Minibinder variants against a bacterial putative intracellular protease/amidase

The target is a putative intracellular protease/amidase from bacteria.

Target sequence: MSGTIDVHGRPKRVLLLASNPAVSSTTGWPVGFWWAELTHPYWEFVEAGYEVTVASPDGGALQADSWSDPSDESGYSAHDLLSRGFIASPEHAALVQDTPSLASLDVDAFDAVFLVGGQAPMFTFRHDSRVKELVGGFLADGKVAAVVCHATCVLLDATLPDGELVVAGRTWTGFANSEERYADDYVGTRIQPFWIDDEARVMTGTNFIVHERFRPHAVRHGNLVTGQQQYSGAAAARLVIDALGR

Starting binder sequence: MAEELFRLLDKGTKATDEEVARIVELMIAIRKEKAPEFAPAYSTEDLRRHVKRFLENFVEKMRQ

Predicted structure:
Amino acid sequence: MSGTIDVHGRPKRVLLLASNPAVSSTTGWPVGFWWAELTHPYWEFVEAGYEVTVASPDGGALQADSWSDPSDESGYSAHDLLSRGFIASPEHAALVQDTPSLASLDVDAFDAVFLVGGQAPMFTFRHDSRVKELVGGFLADGKVAAVVCHATCVLLDATLPDGELVVAGRTWTGFANSEERYADDYVGTRIQPFWIDDEARVMTGTNFIVHERFRPHAVRHGNLVTGQQQYSGAAAARLVIDALGR
Amino acid sequence: MAEELFRLLDKGTKATDEEVARIVELMIAIRKEKAPEFAPAYSTEDLRRHVKRFLENFVEKMRQ
Repeated sequence: MSGTIDVHGRPKRVLLLASNPAVSSTTGWPVGFWWAELTHPYWEFVEAGYEVTVASPDGGALQADSWSDPSDESGYSAHDLLSRGFIASPEHAALVQDTPSLASLDVDAFDAVFLVGGQAPMFTFRHDSRVKELVGGFLADGKVAAVVCHATCVLLDATLPDGELVVAGRTWTGFANSEERYADDYVGTRIQPFWIDDEARVMTGTNFIVHERFRPHAVRHGNLVTGQQQYSGAAAARLVIDALGR
Repeated sequence: MAEELFRLLDKGTKATDEEVARIVELMIAIRKEKAPEFAPAYSTEDLRRHVKRFLENFVEKMRQ
């Protein structure tokens, strides 16, 4: 291209993908995305100058896990001011009230995809070939894919277009057994249909790691970024930013 | 604790560094009260940054 000088790069574009609402077959609970895993990355990306699109595979209104809501009676997320502000802001709250679907988007126009966790991914993303193929496609195209918390369940069997596991030869993290045990003990019943850490531990040719429970922990290996649990979203977003640049 | 927390948050961008630190202390105390066996998930530095982002981006917008 001749005749023009682009003195600034174009804004990076991130697809922030959250699960559609579900009902857990294990507990019978309504389940959704985890607020902090959407809102904290959102702010990291916006402050880096990125364009962020919030979407879901089927489109439509999203539902958050009740414990992720800072105003929930449990108080579990009461410290999460960023999510409190996001929910109270009409312009930001609107981002989750009627999301575009994957089918409605030109996914090739994005530089990264960031998969938001919560309980719902264990029942939705886990079995959704569209989501797994999106991750594999971004990685194969040299783009960045980030996956946090229970959304890391897709990495148990997501493949590149050539059929190799996306995690083959990589170091990655996901929701730890220590965190699942804590949640089950707190609630008094088994919450998840299976534990990601147990499944990842028996996989060969990959290096699954976990850190101390409920501490921010994110891992970058090449163009794959992973985050351990609900406190790792901002750390994972910063690793995406490191990979893409401003 | 809640009354003091909301009074401090209402200062928005006028909150001093000392007031930000107090907000962080109150948020940690509120979480410990609701889940007394659970250690804070975020470092004090991370919580301070979260509080500053909230004060800069949301309190002023909600007043408008």

Nothing here comes from an experiment: the structures and all effects on binding are a model's predictions.

The first variant makes two edits to the starting binder, the initial parent: R31->M in helix 2 and Y42->I in the following loop. R31 hydrogen bonds to the target's H79, Y231 and Y76 backbone, while Y42 lies against H40, H79, P216 and Y231. The pair is expected to hurt binding and is dropped. The variant cannot be placed reliably on the target, so no contacts explain the loss.

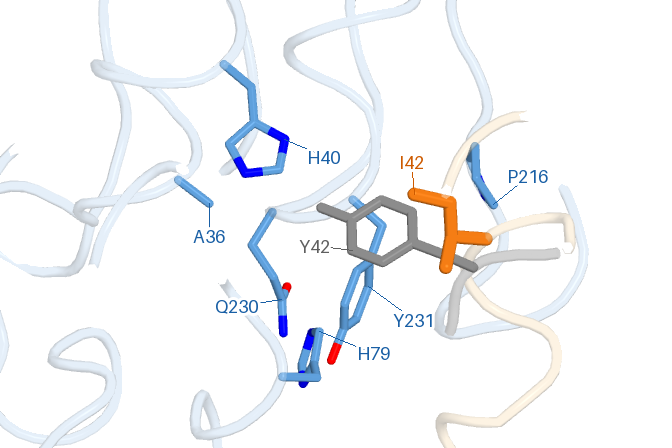
Binder edit Y42->I, with the old side chain in gray, the new one in orange, and target residues including H40, H79, P216 and Y231 in blue. Throughout, dashed lines are the polar contacts of just the one model drawn; the text counts only contacts that most of the models share.

M27->Y replaces a helix 2 methionine that rests on the target's H79 and L81. The edit is predicted to be neutral, and the parent stays. Tyrosine keeps those contacts and hydrogen bonds to target R84, but binder L9 loses touch with L81, so gain and loss may cancel.

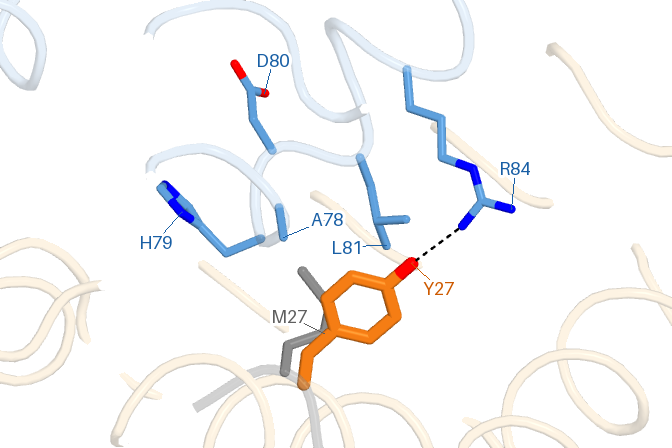
M27->Y beside target H79, L81 and R84.

The next variant combines F38->I in the loop with N57->F in helix 3, where the old residues touch target Y182 and W43, respectively. It scores level with the parent and is not kept. I38 meets target Y76 and Y186 and hydrogen bonds through its backbone to Y182, while F57 stays on W43. The edits seem to exchange one workable fit to these aromatic rings for another.

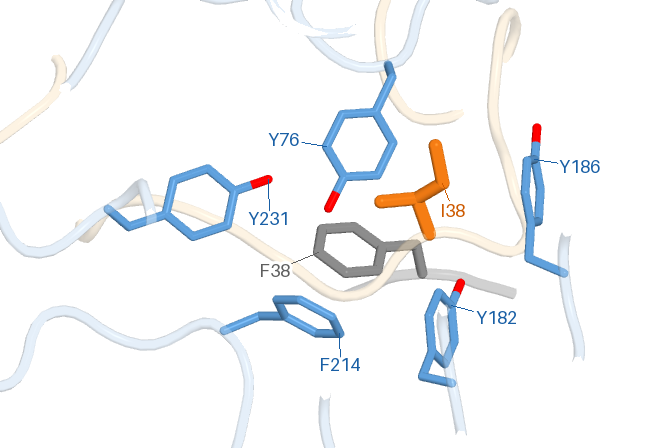
F38->I among target Y76, Y182 and Y186.

R31->M now comes alone, replacing the arginine that hydrogen bonds to target Y76, H79 and Y231. Predicted binding is about the same, so the parent stands. Methionine gives up the bonds but still leans on H79, which suggests that they add little net benefit. The first variant's loss therefore probably involves Y42->I, by itself or in combination.

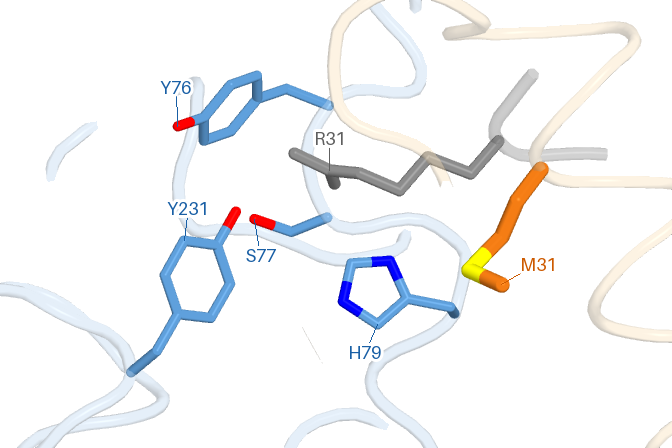
R31->M with target Y76, H79 and Y231.

K34->R changes a helix 2 lysine lying against G75 in a target loop. The predicted effect is neutral, and lysine stays. Arginine only grazes target A78, while binder H50 gains contact with D80 and L81, including a hydrogen bond to the L81 backbone. The charge is conserved, and the contacts appear to shift without net gain.

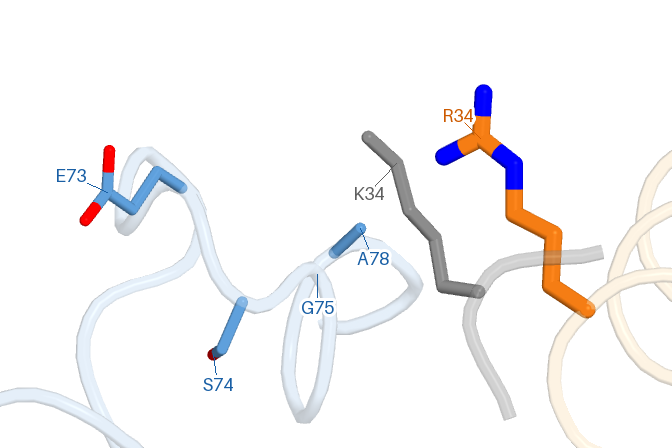
K34->R near target S74, G75 and A78.

F58->Y adds a hydroxyl to a helix 3 ring seated among the target's W43, G85, F86, S89 and H92. It is predicted to improve binding greatly, and this variant becomes the parent. Tyrosine retains that packing and hydrogen bonds to W43 and H92. The likely reason for the gain is that both target side chains carry ring nitrogens, polar partners for a hydroxyl in a pocket that already suits an aromatic ring. Elsewhere, binder E37 reaches target Y186, and binder Y42 leaves P216.

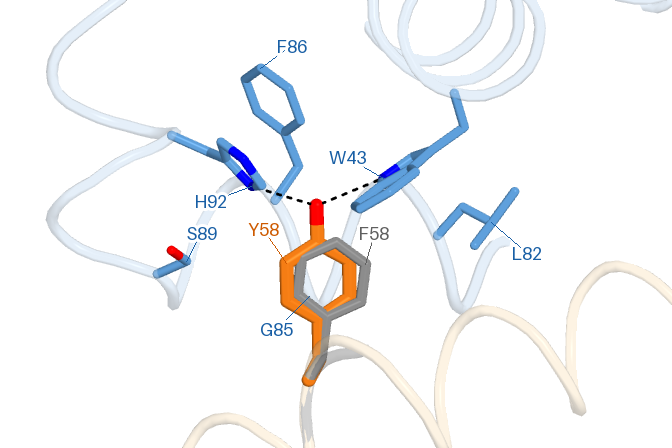
F58->Y among target W43, G85, F86, S89 and H92.

L9->K puts a charge in helix 1, where leucine lightly brushes target L81. The variant scores below the parent and is discarded. Lysine finds no lasting partner on the target; binder I30 and F38 pick up target A78 and F214, respectively, and binder E37 loses Y186. So faint an original contact hardly explains the result, and leucine may also help the binder's helices sit together.

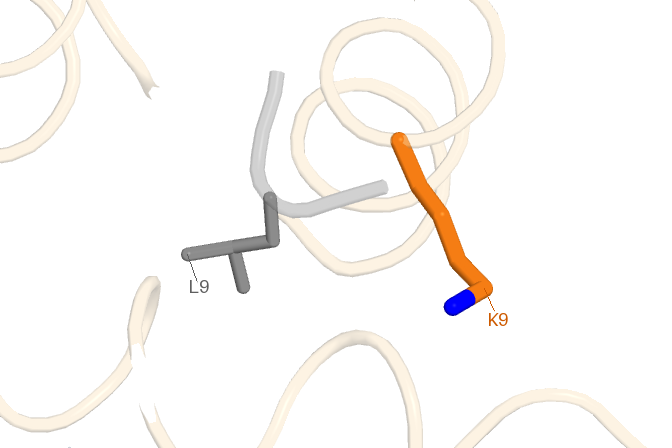
L9->K with the old binder laid onto the new pose and no target residue near enough to draw.

M27->L alters the helix 2 residue that covers target H79 and L81. The edit is predicted to be beneficial and is carried forward. Leucine touches the same residues, and nearby binder I30 gains target A78, although the binder loop gives up contacts with Y182 and Y186. A branched, less flexible side chain may fit this patch more snugly than methionine or the bulkier tyrosine.

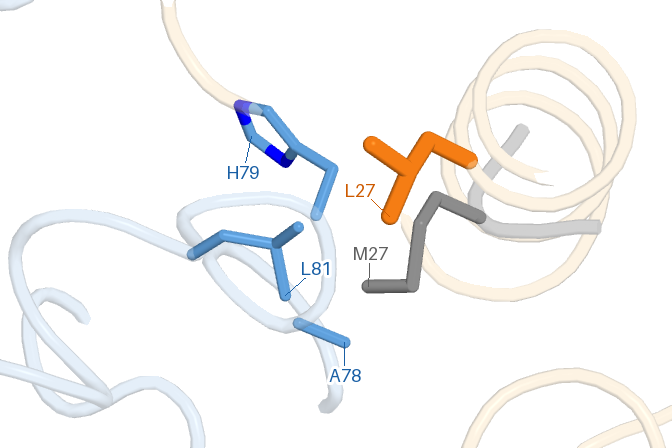
M27->L beside target A78, H79 and L81.

Y42->V shrinks the loop residue that now contacts target H40, H79 and Y231. The variant scores about even with the parent, which keeps its tyrosine. Valine holds H79 and Y231 but not H40. Binder E37 and F38 recover contacts around target Y182 and Y186 as binder I30 leaves A78, so a small adjustment of the loop may make up for the missing ring.

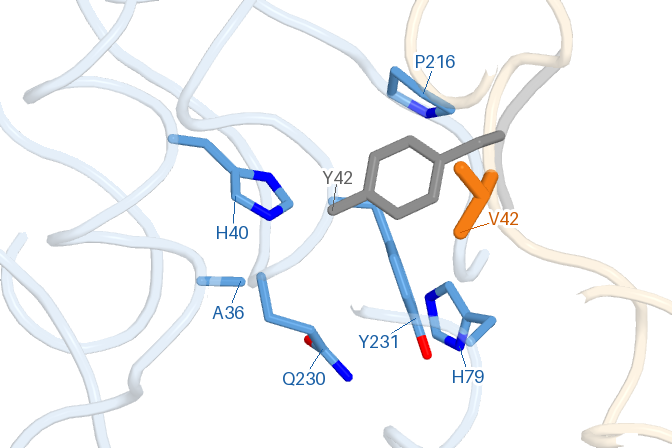
Y42->V with target H40, H79 and Y231.

P36->M and N57->R come together. The loop proline has no persistent contact with the target, and N57 lies on target W43. The predicted effect is strongly negative, and neither edit is kept. No trustworthy bound structure emerges, and this variant alone cannot say which edit is responsible.

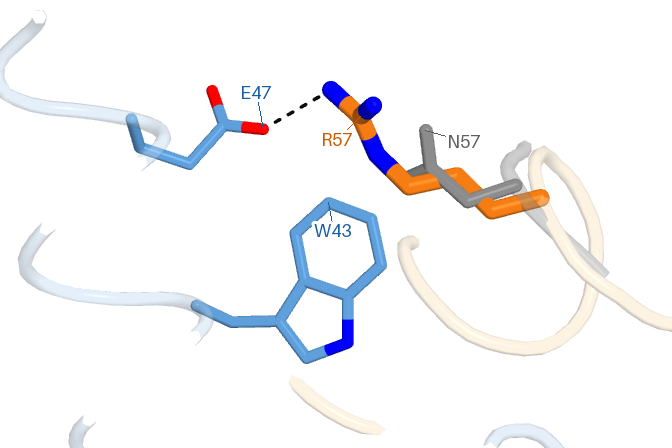
N57->R near target W43 and E47.

P36->M by itself replaces the same proline, which has no regular target partner. It is predicted to impair binding severely, so proline stays. Methionine reaches target Y76, Y182 and Y186, yet binder R49 loses its salt bridge to E44 and binder Y58 its hydrogen bond to H92. Proline restricts the backbone and may hold the loop in a shape that seats helix 3. This edit could account for the previous loss, leaving the effect of N57->R unknown.

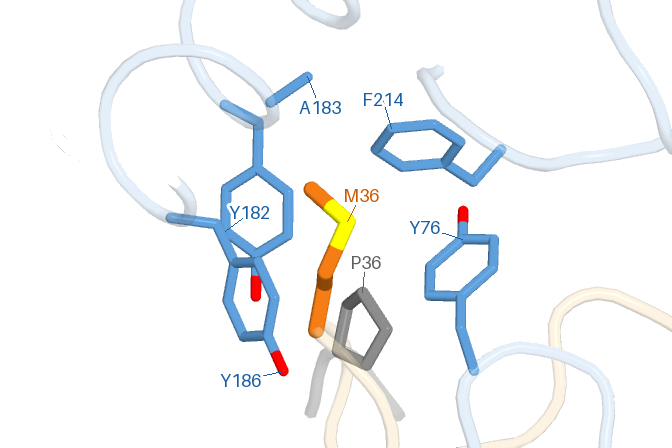
P36->M among target Y76, Y182 and Y186.

A39->W and N57->W place tryptophans in the loop, where alanine just skims target R215, and in helix 3, where asparagine meets target W43. The variant scores far below the parent and is dropped. W39 makes no stable target contact, while W57 lies against W43 and H92, and the bond from binder Y58 to H92 disappears. Crowding beside Y58 is a plausible cause, but a disturbed loop cannot be excluded.

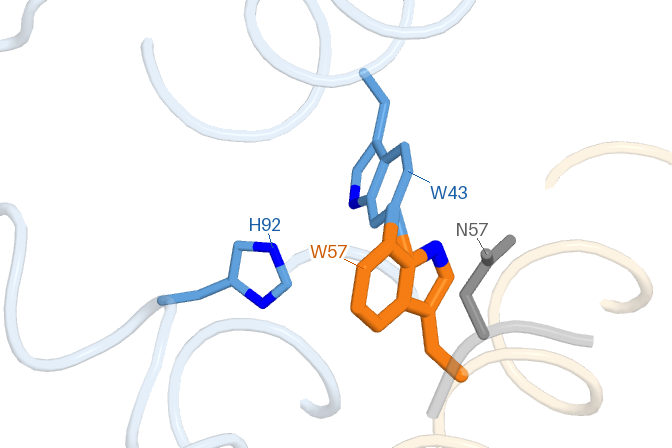
N57->W beside target W43 and H92.

R31->Q and K34->Y each remove a positive charge from helix 2. In this parent, R31 touches target H79 and hydrogen bonds to Y231, and K34 rests on G75. Together they are expected to help binding, and both pass into the new parent. Glutamine preserves the arginine's contacts, tyrosine spreads over target S74 and G75, and the backbone of binder F38 gains a hydrogen bond to R215. A flat ring may suit the small residues of this target loop, though neither edit is tested alone.

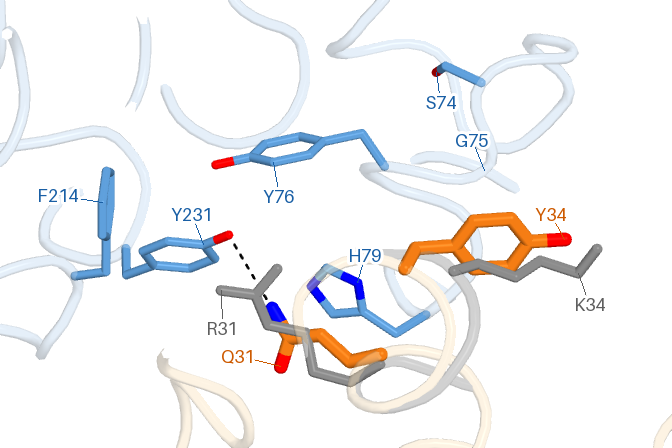
R31->Q and K34->Y with target S74, G75, H79 and Y231.

P40->I replaces another loop proline, one in marginal contact with target R215. The edit is predicted to be deleterious and is not adopted. Isoleucine reaches target H79, binder Q31 gains hydrogen bonds to that histidine, and binder E37 meets Y186. However, binder I30 loses A78, Y34 loses S74, and F38 loses its backbone bond to R215. Here too, proline's value probably lies in shaping the loop.

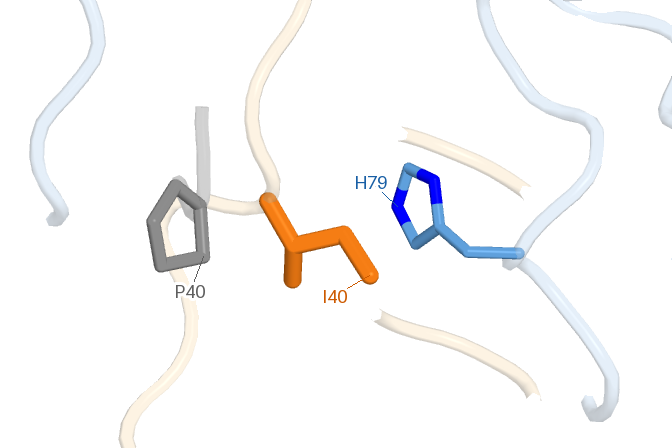
P40->I next to target H79.

F38->I returns alone, at a point where the loop phenylalanine touches target Y76, Y182, F214 and Y231 and its backbone bonds to R215. Predicted binding changes little, and the parent is retained. Isoleucine keeps all of these except Y76, and the backbone of binder Y34 gains a hydrogen bond to target Y186. Hydrophobic bulk seems to be enough at position 38, with or without a ring.

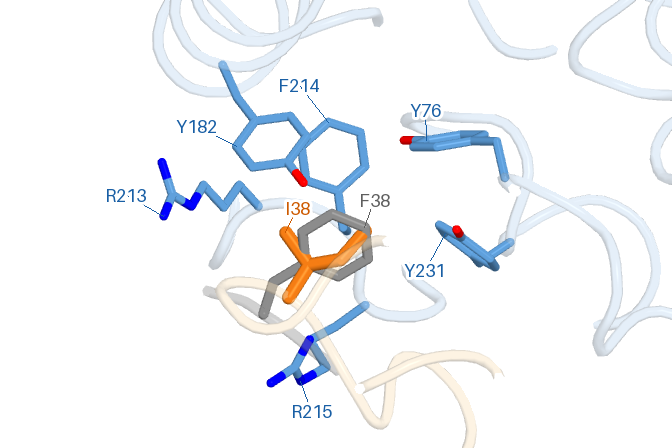
F38->I among target Y76, Y182, F214, R215 and Y231.

Y58->V replaces the helix 3 tyrosine that sits against target G85, F86 and S89 and both touches and hydrogen bonds to W43 and H92. It is expected to hurt binding badly and is rejected. Valine reaches only G85, and binder M62 comes away from S89. The short side chain presumably leaves the pocket largely empty, and it has no hydroxyl to offer.

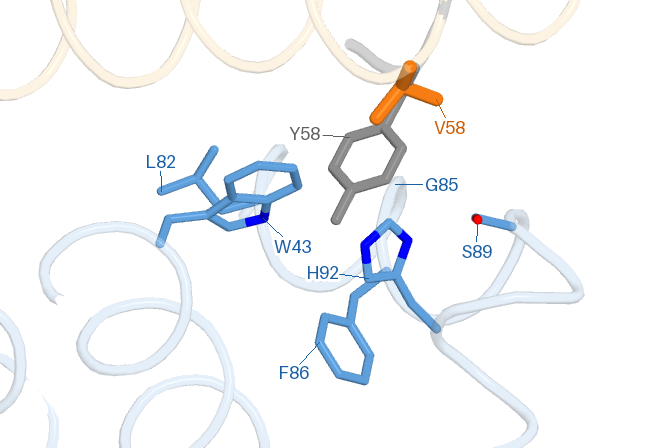
Y58->V with target W43, G85, F86, S89 and H92.

L9->N in helix 1 is paired with Y42->V in the loop. In this parent L9 rests on target L81, and Y42 on H40, H79, P216 and Y231. The predicted effect is large and negative, so the parent stands. Asparagine has no settled target contact and valine scarcely reaches Y231; binder H50 also loses H40, and Y58 its bond to H92. Since Y42->V is neutral in an earlier parent and L9->K is unfavorable, losing the leucine is a reasonable suspect, but the edits may compound each other.

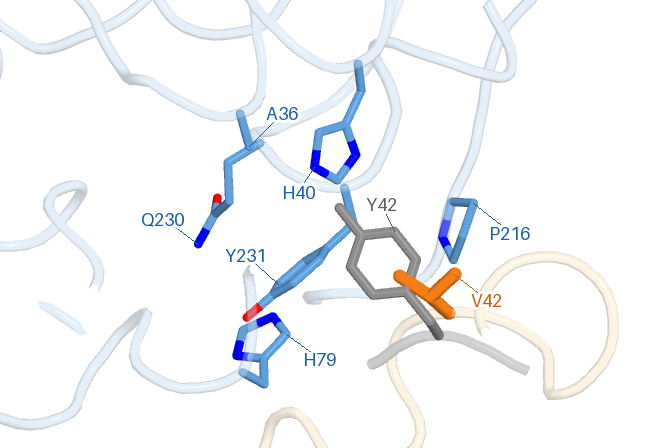
Y42->V near target H40, H79, P216 and Y231.

The best design overall carries M27->L, R31->Q, K34->Y and F58->Y. It scores far above the start in predicted binding, and its interface is modelled with confidence.

Final binder sequence: MAEELFRLLDKGTKATDEEVARIVELLIAIQKEYAPEFAPAYSTEDLRRHVKRFLENYVEKMRQ

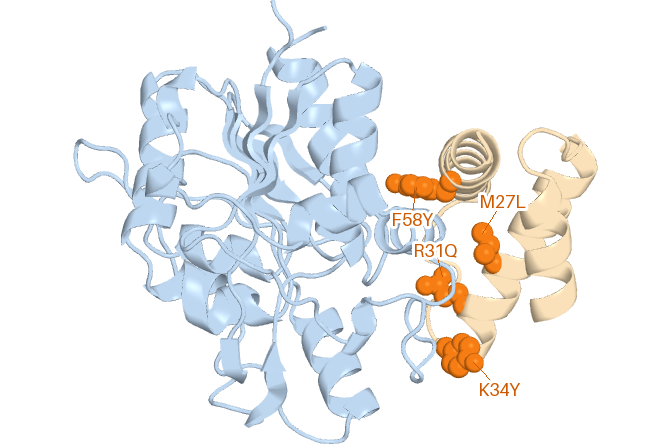
The final complex, with the target in pale blue, the binder in pale orange and the side chains that differ from the start as orange spheres.

Above all, the predictions favor tyrosine at binder position 58, with its ring against target G85, F86 and S89 and its hydroxyl bonded to W43 and H92. Several of the largest predicted losses coincide with losing the H92 bond. They also favor leucines at 9 and 27 around target L81, and glutamine at 31 together with tyrosine at 34 along target S74, G75 and H79. Position 38 accepts either phenylalanine or isoleucine against the aromatic patch around target Y182. Tyrosine is the safer choice at 42: valine is tolerated alone, but both paired edits that shrink this residue score lower. In helix 3, R49 and R53 supply salt bridges to the acidic patch of target E44 and E47, and H50 and F54 cover L82 and L81, though no variant tests these positions.

The predictions argue against a small residue at 58, polar or charged residues at 9, tryptophans at 39 and 57 together, and replacing the loop prolines at 36 and 40, even when the replacement touches more of the target.